Interviewer: How does a small protein grip a surface made of an exposed strand edge, a few hydrophobic side chains and many charged and polar ones? That is the problem at this site on shikimate kinase from a Bacteroidales bacterium.

The target sequence is: MKTIFLVGYMGCGKSSLGRALAEQLGCEFIDLDNYIEQQAQQTIPSLFESRGEEAFRLLERSCLAEMAGRQNVVVATGGGAACYSDNMSLMNREGITIYLQVEADELTRRLSVPKHQAKRPLIKDLSREALHEKISSMLSLREPYYLQAQLIVPCDNTPKEESLQKILHSLQKK

The starting minibinder is: KFKSEKELEEYLKKEMEEQLKRRLGENFKRIIKAEFAREGNYLFAEVEFEMKDGKGRLIHAYPARFLKKYLDNQ

This is the structural model for those sequences.
Amino acid sequence: MKTIFLVGYMGCGKSSLGRALAEQLGCEFIDLDNYIEQQAQQTIPSLFESRGEEAFRLLERSCLAEMAGRQNVVVATGGGAACYSDNMSLMNREGITIYLQVEADELTRRLSVPKHQAKRPLIKDLSREALHEKISSMLSLREPYYLQAQLIVPCDNTPKEESLQKILHSLQKK
Amino acid sequence: KFKSEKELEEYLKKEMEEQLKRRLGENFKRIIKAEFAREGNYLFAEVEFEMKDGKGRLIHAYPARFLKKYLDNQ
């Protein structure tokens, strides 16, 4: 089975749904950001600080290309990975791409939970209204890249099991 | 309420097309085909569509008990 790449905005469920999908398919699950940190032996924020964003994005693309060369892997990509360079073209060419689509209202609800909001510097101090505007704006910029995925799976107000069954059904038809 | 499952499927196809038009804007071209399949406890609704940059698929699932509400007579 080709590598399955999950794309979508932060809070869309890439890790949770990705782990469940990998278990059902008998595949390995890889969080790409965790993999990057392991390879670099430092955190992503530290990479940005020490080497800048471009160096991080080149490392991200290198790790992404490595994942594309594997089999039987489900990869949860970071929210910006699909938007850099021709990464969507790479993933579409070498693997199966799945966009976990969640609307800005639902993303705002998920990311407004204090522990989730507090750990993300760009949103940690935002009011609910400012958070919604930030998410709506960022999603508008990023979604055209996510929509290049081979499969679009709406996940708004959907139990994880239903989203999983949608993916499994669609993969069987290939 | 719909008179038949076929009428429900036509409604769902139209709703999915409208969703794609809203999300893709001018990049959306057309629906290539729509497929409906009952499997386990779901009706799966999947469309293949064309956009300027290629093709894609959109999938929804509807629990079987939900369909009973839509198709109930009397």
């Amino acid at each position: 089975m080709k590598t399955i790449f999950l794309v979508g905005y932060m809070g869309c469920g890439k890790s949770s749904l990705g782990r469940a999908l990998a278990e059902q398919l008998g595949c390995e699950f890889i969080d790409l950001d965790n993999y990057i940190e392991q390879q670099a032996q430092q955190t992503i924020p530290s990479l940005f600080e020490s080497r800048g964003e471009e160096a991080f994005r080149l490392l991200e693309r290198s790790c992404l290309a490595e994942m594309a060369g594997r089999q039987n892997v489900v990869v949860a990509t970071g929210g910006g990975a699909a938007c850099y360079s021709d990464n969507m073209s790479l993933m579409n060419r070498e693997g199966i791409t799945i966009y976990l689509q969640v609307e800005a209202d639902e993303l705002t609800r998920r990311l407004s939970v204090p522990k989730h909001q507090a750990k993300r510097p760009l949103i940690k101090d935002l009011s609910r209204e400012a958070l919604h505007e930030k998410i709506s704006s960022m999603l508008s910029l990023r979604e055209p890249y996510y929509l290049q995925a081979q499969l679009i799976v709406p996940c708004d107000n959907t139990p994880k099991e239903e989203s999983l069954q949608k993916i499994l059904h669609s993969l069987q038809k290939k | 309420k719909f008179k038949s499952e076929k009428e429900l499927e036509e409604y769902l196809k139209k709703e999915m097309e409208e969703q794609l038009k809203r999300r893709l804007g001018e990049n959306f071209k057309r629906i290539i085909k729509a497929e409906f399949a009952r499997e386990g406890n779901y009706l799966f609704a999947e469309v293949e569509f064309e956009m300027k940059d290629g093709k894609g698929r959109l999938i929804h699932a509807y629990p079987a008990r939900f369909l009973k509400k839509y198709l109930d007579n009397q």

Designer: The binder pairs its third strand with the target's strand, while its other strands and first helix reach the surrounding surface. Every structure and binding outcome here is computed, not measured. Substitutions are always in the 74-residue binder, and residues numbered above 100 belong to the target.

Interviewer: Suppose F44→I were present. Would this become a poorer binder?

Designer: Yes, a far poorer one, by prediction. F44, on the second strand, lies across the target's helical residues Q165, K166 and H169. With isoleucine there is no reliable model of the complex, so its contacts are unknown. A flat ring may cover that surface in a way a smaller, branched side chain cannot.

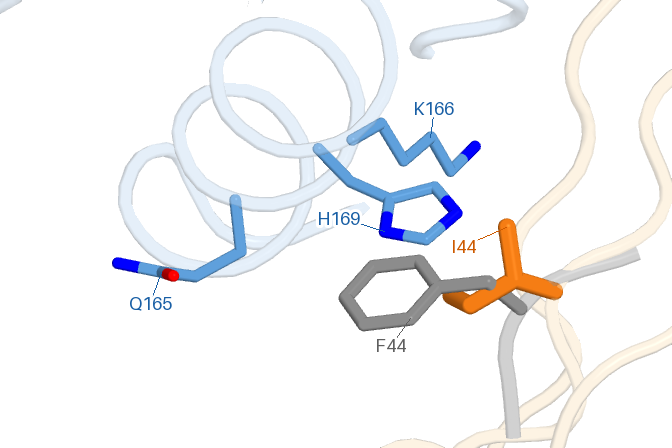
F44→I beside target Q165, K166 and H169, with the old side chain gray, the new one orange and the target's residues blue. The close-ups each come from a single predicted structure, whose polar contacts are dashed; the text goes by what most predictions agree on, which may be fewer bonds.

Interviewer: What is the expected affinity change for E46→M?

Designer: A large decrease. E46, on the same strand, hydrogen-bonds to S170 and forms a salt bridge with K173. The mutant has no trustworthy placement on the target. Methionine is uncharged and a poor hydrogen-bond partner, which plausibly accounts for the loss.

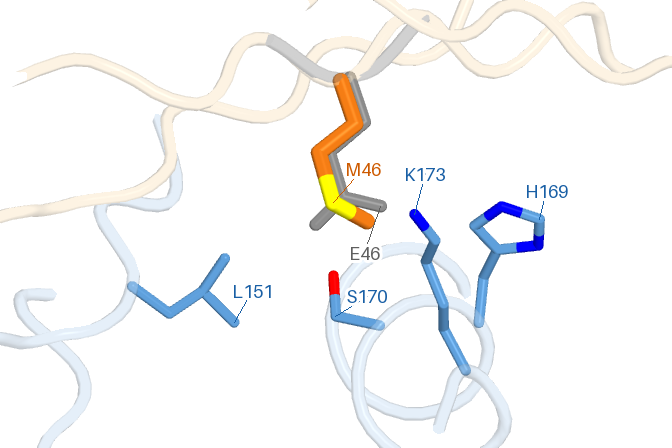
E46→M with target L151, H169, S170 and K173.

Interviewer: How does F44→Y change affinity?

Designer: It probably lowers it sharply. Tyrosine keeps the ring that phenylalanine lays against Q165, K166 and H169, yet the binding arrangement becomes uncertain. Perhaps the hydroxyl lacks room or a partner. Taken with isoleucine, this suggests that neither hydrophobicity nor aromaticity alone is enough.

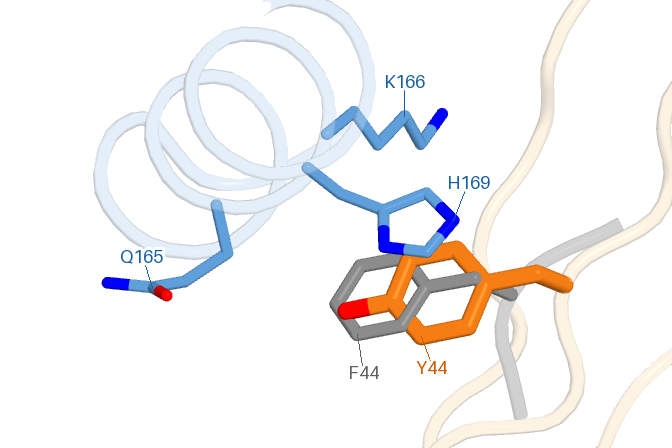
F44→Y with target Q165, K166 and H169.

Interviewer: Describe the predicted binding consequence of R57→W.

Designer: None. R57, on the third strand, makes backbone hydrogen bonds with Q150 and I152, bonds to the backbone and side chain of S170, and rests against the like-charged K174. Tryptophan keeps the strand pairing, gives up the S170 bonds and lies against Q150 and K174.

Elsewhere, binder E46 gains a salt bridge with K174 and closer contact with S170, I59 trades H169 for V153, and Q19 loses its bond to Q101. The gains and losses may cancel. The starting design remains the current lead.

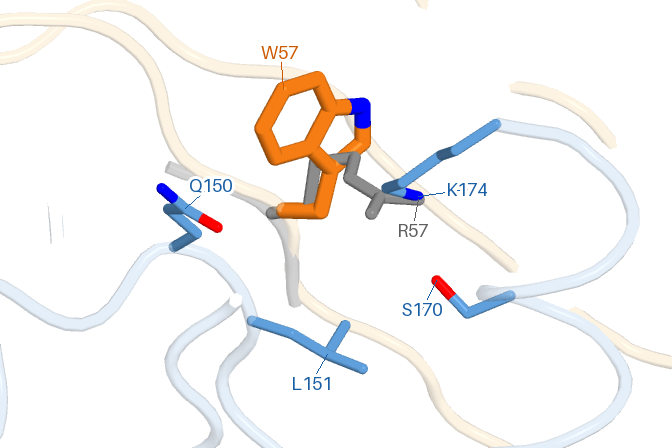
R57→W with target Q150, L151, S170 and K174.

Interviewer: Is binding impaired by Y42→F?

Designer: Yes, severely, according to the prediction. Y42, on the second strand, leans against E162 and Q165, and the mutant yields no dependable complex. Only the hydroxyl is removed, and it has no identified hydrogen bond to the target, so the contacts don't explain this result.

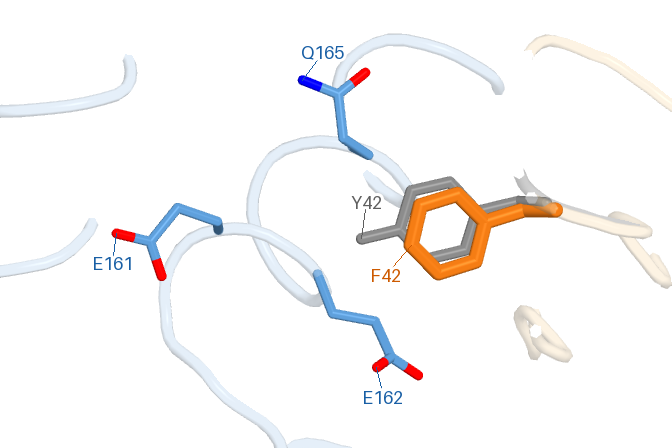
Y42→F with target E161, E162 and Q165.

Interviewer: Suppose E35→L were present. Would binding suffer?

Designer: Yes, it is predicted to suffer greatly. E35 reaches from the first strand to form a salt bridge with K173. Leucine cannot do that, and the mutant's position on the target is unresolved. Together with the result at E46, this suggests that the lysine favors having both carboxylates nearby.

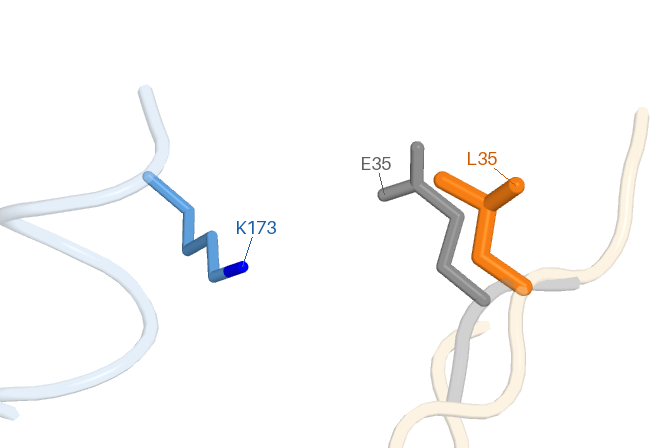
E35→L with target K173.

Interviewer: What affinity change is expected for R57→M?

Designer: A steep decrease. Methionine removes the positive charge near K174, but also the group that hydrogen-bonds to S170, and no convincing complex emerges. Tryptophan loses those bonds without a predicted penalty, so perhaps its broad ring compensates in a way this slender chain cannot.

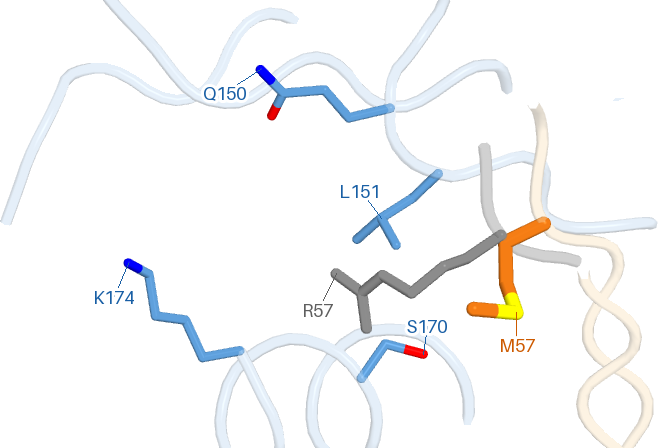
R57→M with target Q150, L151, S170 and K174.

Interviewer: How does R57→K affect affinity?

Designer: It probably lowers it a great deal. Lysine keeps the charge near K174 but lacks the flat guanidinium group with which arginine can donate several hydrogen bonds around S170. Again the complex cannot be modelled with confidence. Positive charge alone seems insufficient here.

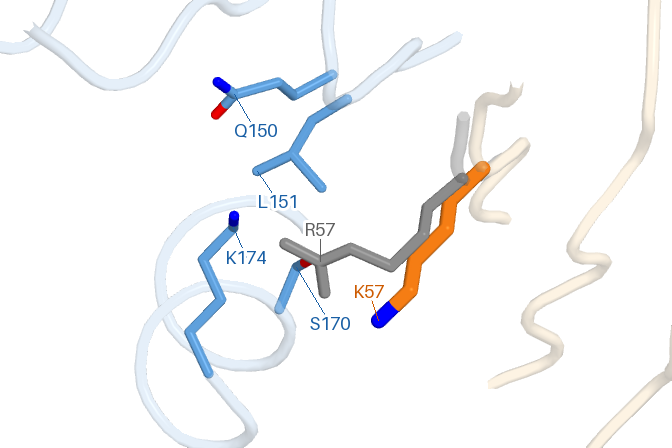
R57→K with target Q150, L151, S170 and K174.

Interviewer: What is the predicted consequence of Q19→F?

Designer: Improvement. Q19, on the first helix, hydrogen-bonds to Q101, whereas phenylalanine rests its ring against that residue. Binder R23 also gains contact with L147, and I59 shifts from H169 to V153. An exposed hydrogen bond competes with water, so covering the surface with a ring may be worth more. This mutant becomes the current lead.

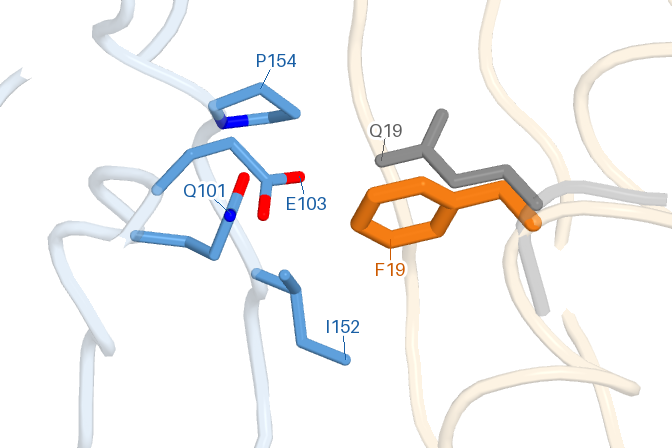
Q19→F with target Q101, E103, I152 and P154.

Interviewer: Is binding impaired by adding H60→R to that lead?

Designer: No, it is predicted to be preserved. H60, on the third strand, sits against P154, and arginine does the same. The added charge finds no new partner, so simple surface contact may be all this position supplies. The lead keeps histidine.

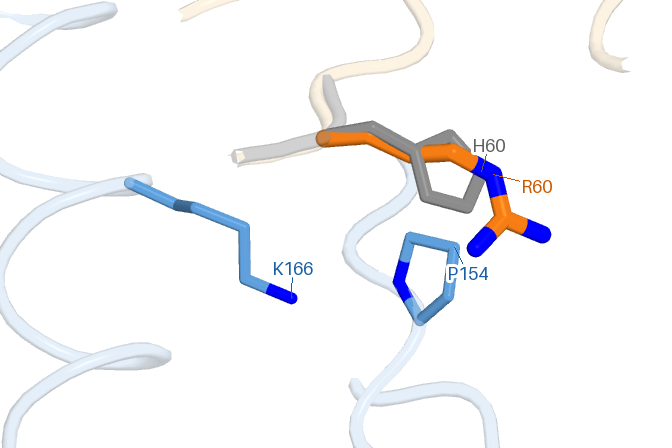
H60→R with target P154 and K166.

Interviewer: Suppose R57→Y were present. Would the current lead become a poorer binder?

Designer: Yes, a much poorer one in the prediction. Tyrosine retains the backbone pairing with Q150 and I152 but loses arginine's bond to the S170 backbone, and binder Y42 loses contact with Q165. It also lacks tryptophan's contacts with the surfaces of Q150 and K174, which may be why the two rings fare differently. That comparison is imperfect, since the tryptophan mutant lacks F19.

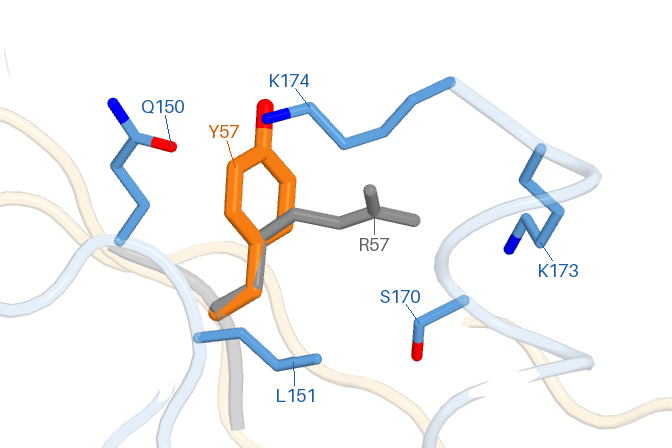
R57→Y with target Q150, L151, S170, K173 and K174.

Interviewer: What is the expected affinity change for I59→V?

Designer: None to speak of. I59, on the third strand, pairs with the backbone of I152 and nestles against L151, V153 and K166. The shorter valine loses V153 but keeps the rest. Both side chains are beta-branched and suit a strand, and the extra reach appears dispensable. Isoleucine stays.

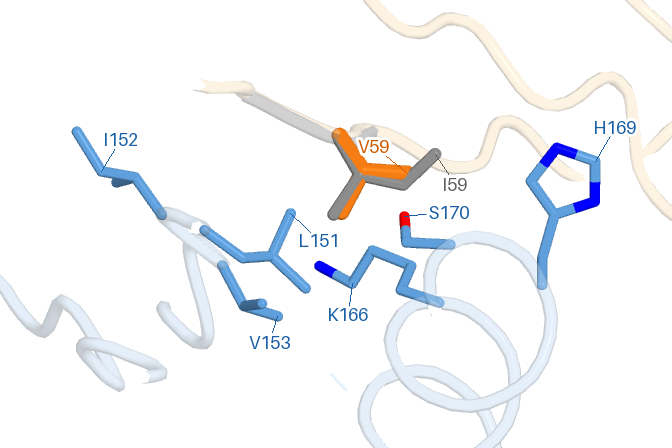
I59→V with target L151, I152, V153, K166, H169 and S170.

Interviewer: How does L24→Q change affinity?

Designer: It probably lowers it. L24, on the first helix, meets L147 in a leucine-to-leucine contact. Glutamine still touches L147 and even adds a hydrogen bond to its backbone. That bond may not repay the cost of taking an amide out of water and setting it against a hydrophobic side chain. The lead keeps leucine.

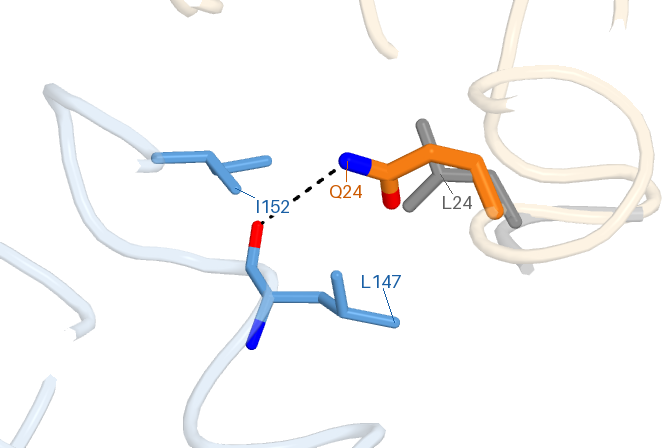
L24→Q with target L147 and I152.

Interviewer: Give the predicted consequence of M51→R.

Designer: Improvement. M51, on the second strand, only grazes L147 and Q148. Arginine lies along Q148 and hydrogen-bonds to its backbone. Its length and donor groups seem to turn a marginal position into a useful one, with little hydrophobic contact to sacrifice. It joins F19 in the current lead.

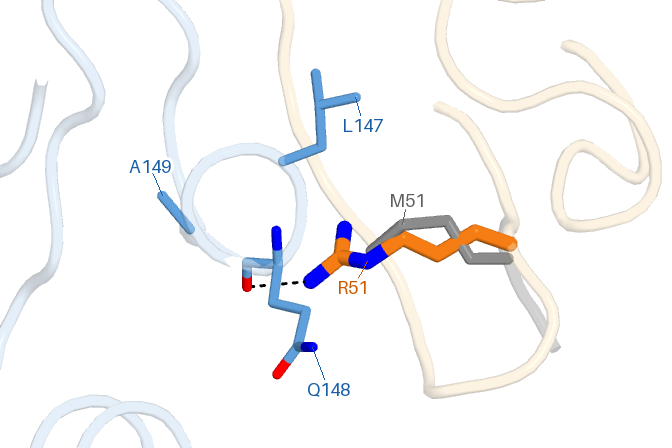
M51→R with target L147, Q148 and A149.

Interviewer: Is binding impaired by R23→H?

Designer: No, it is expected to hold about level. R23, on the first helix, forms salt bridges with E103 and E143 and touches L147. Histidine hydrogen-bonds to both glutamates and keeps the L147 contact, while binder F19 gains contact with P154. Hydrogen bonding may therefore suffice without a full positive charge. The lead retains arginine.

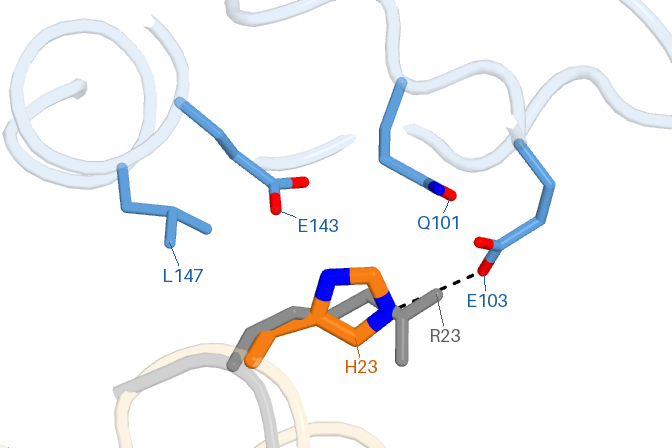
R23→H with target Q101, E103, E143 and L147.

Interviewer: Which design comes out best overall?

Designer: The one carrying Q19→F + M51→R. It is predicted to bind far better than the start, with a confidently modelled interface.

Its sequence is: KFKSEKELEEYLKKEMEEFLKRRLGENFKRIIKAEFAREGNYLFAEVEFERKDGKGRLIHAYPARFLKKYLDNQ

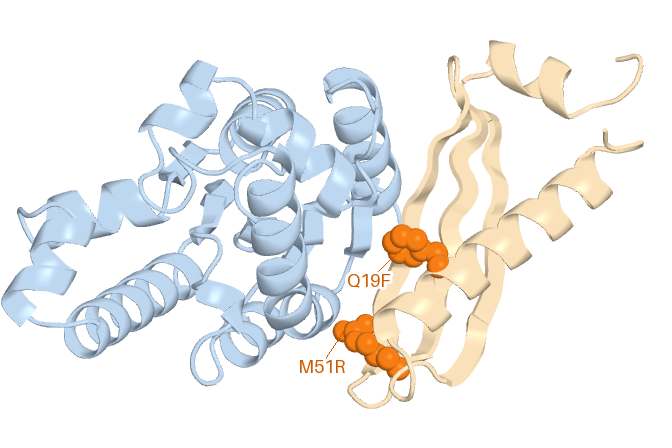
The final complex, with the target pale blue, the binder pale orange and the side chains changed by Q19→F + M51→R as orange spheres.

Interviewer: So what does this target want from a binder?

Designer: The predictions favor a strand that pairs with target Q150 and I152 through binder positions 57 and 59. Position 57 suits arginine, with tryptophan comparable in the starting design, but disfavors methionine, lysine and tyrosine. Position 59 takes isoleucine or valine, and position 60 histidine or arginine.

Against the target helix bearing Q165, the predictions favor tyrosine at 42 and phenylalanine at 44, where even close relatives fare badly. Glutamates at 35 and 46 should stay facing K173. Elsewhere they favor phenylalanine at 19 over Q101, leucine at 24 against L147, a donor such as arginine or histidine at 23 for E103 and E143, and arginine at 51 reaching the Q148 backbone.

The moves to avoid are replacing those binder glutamates with hydrophobic residues, making position 24 polar, and assuming that a similar side chain is a safe one.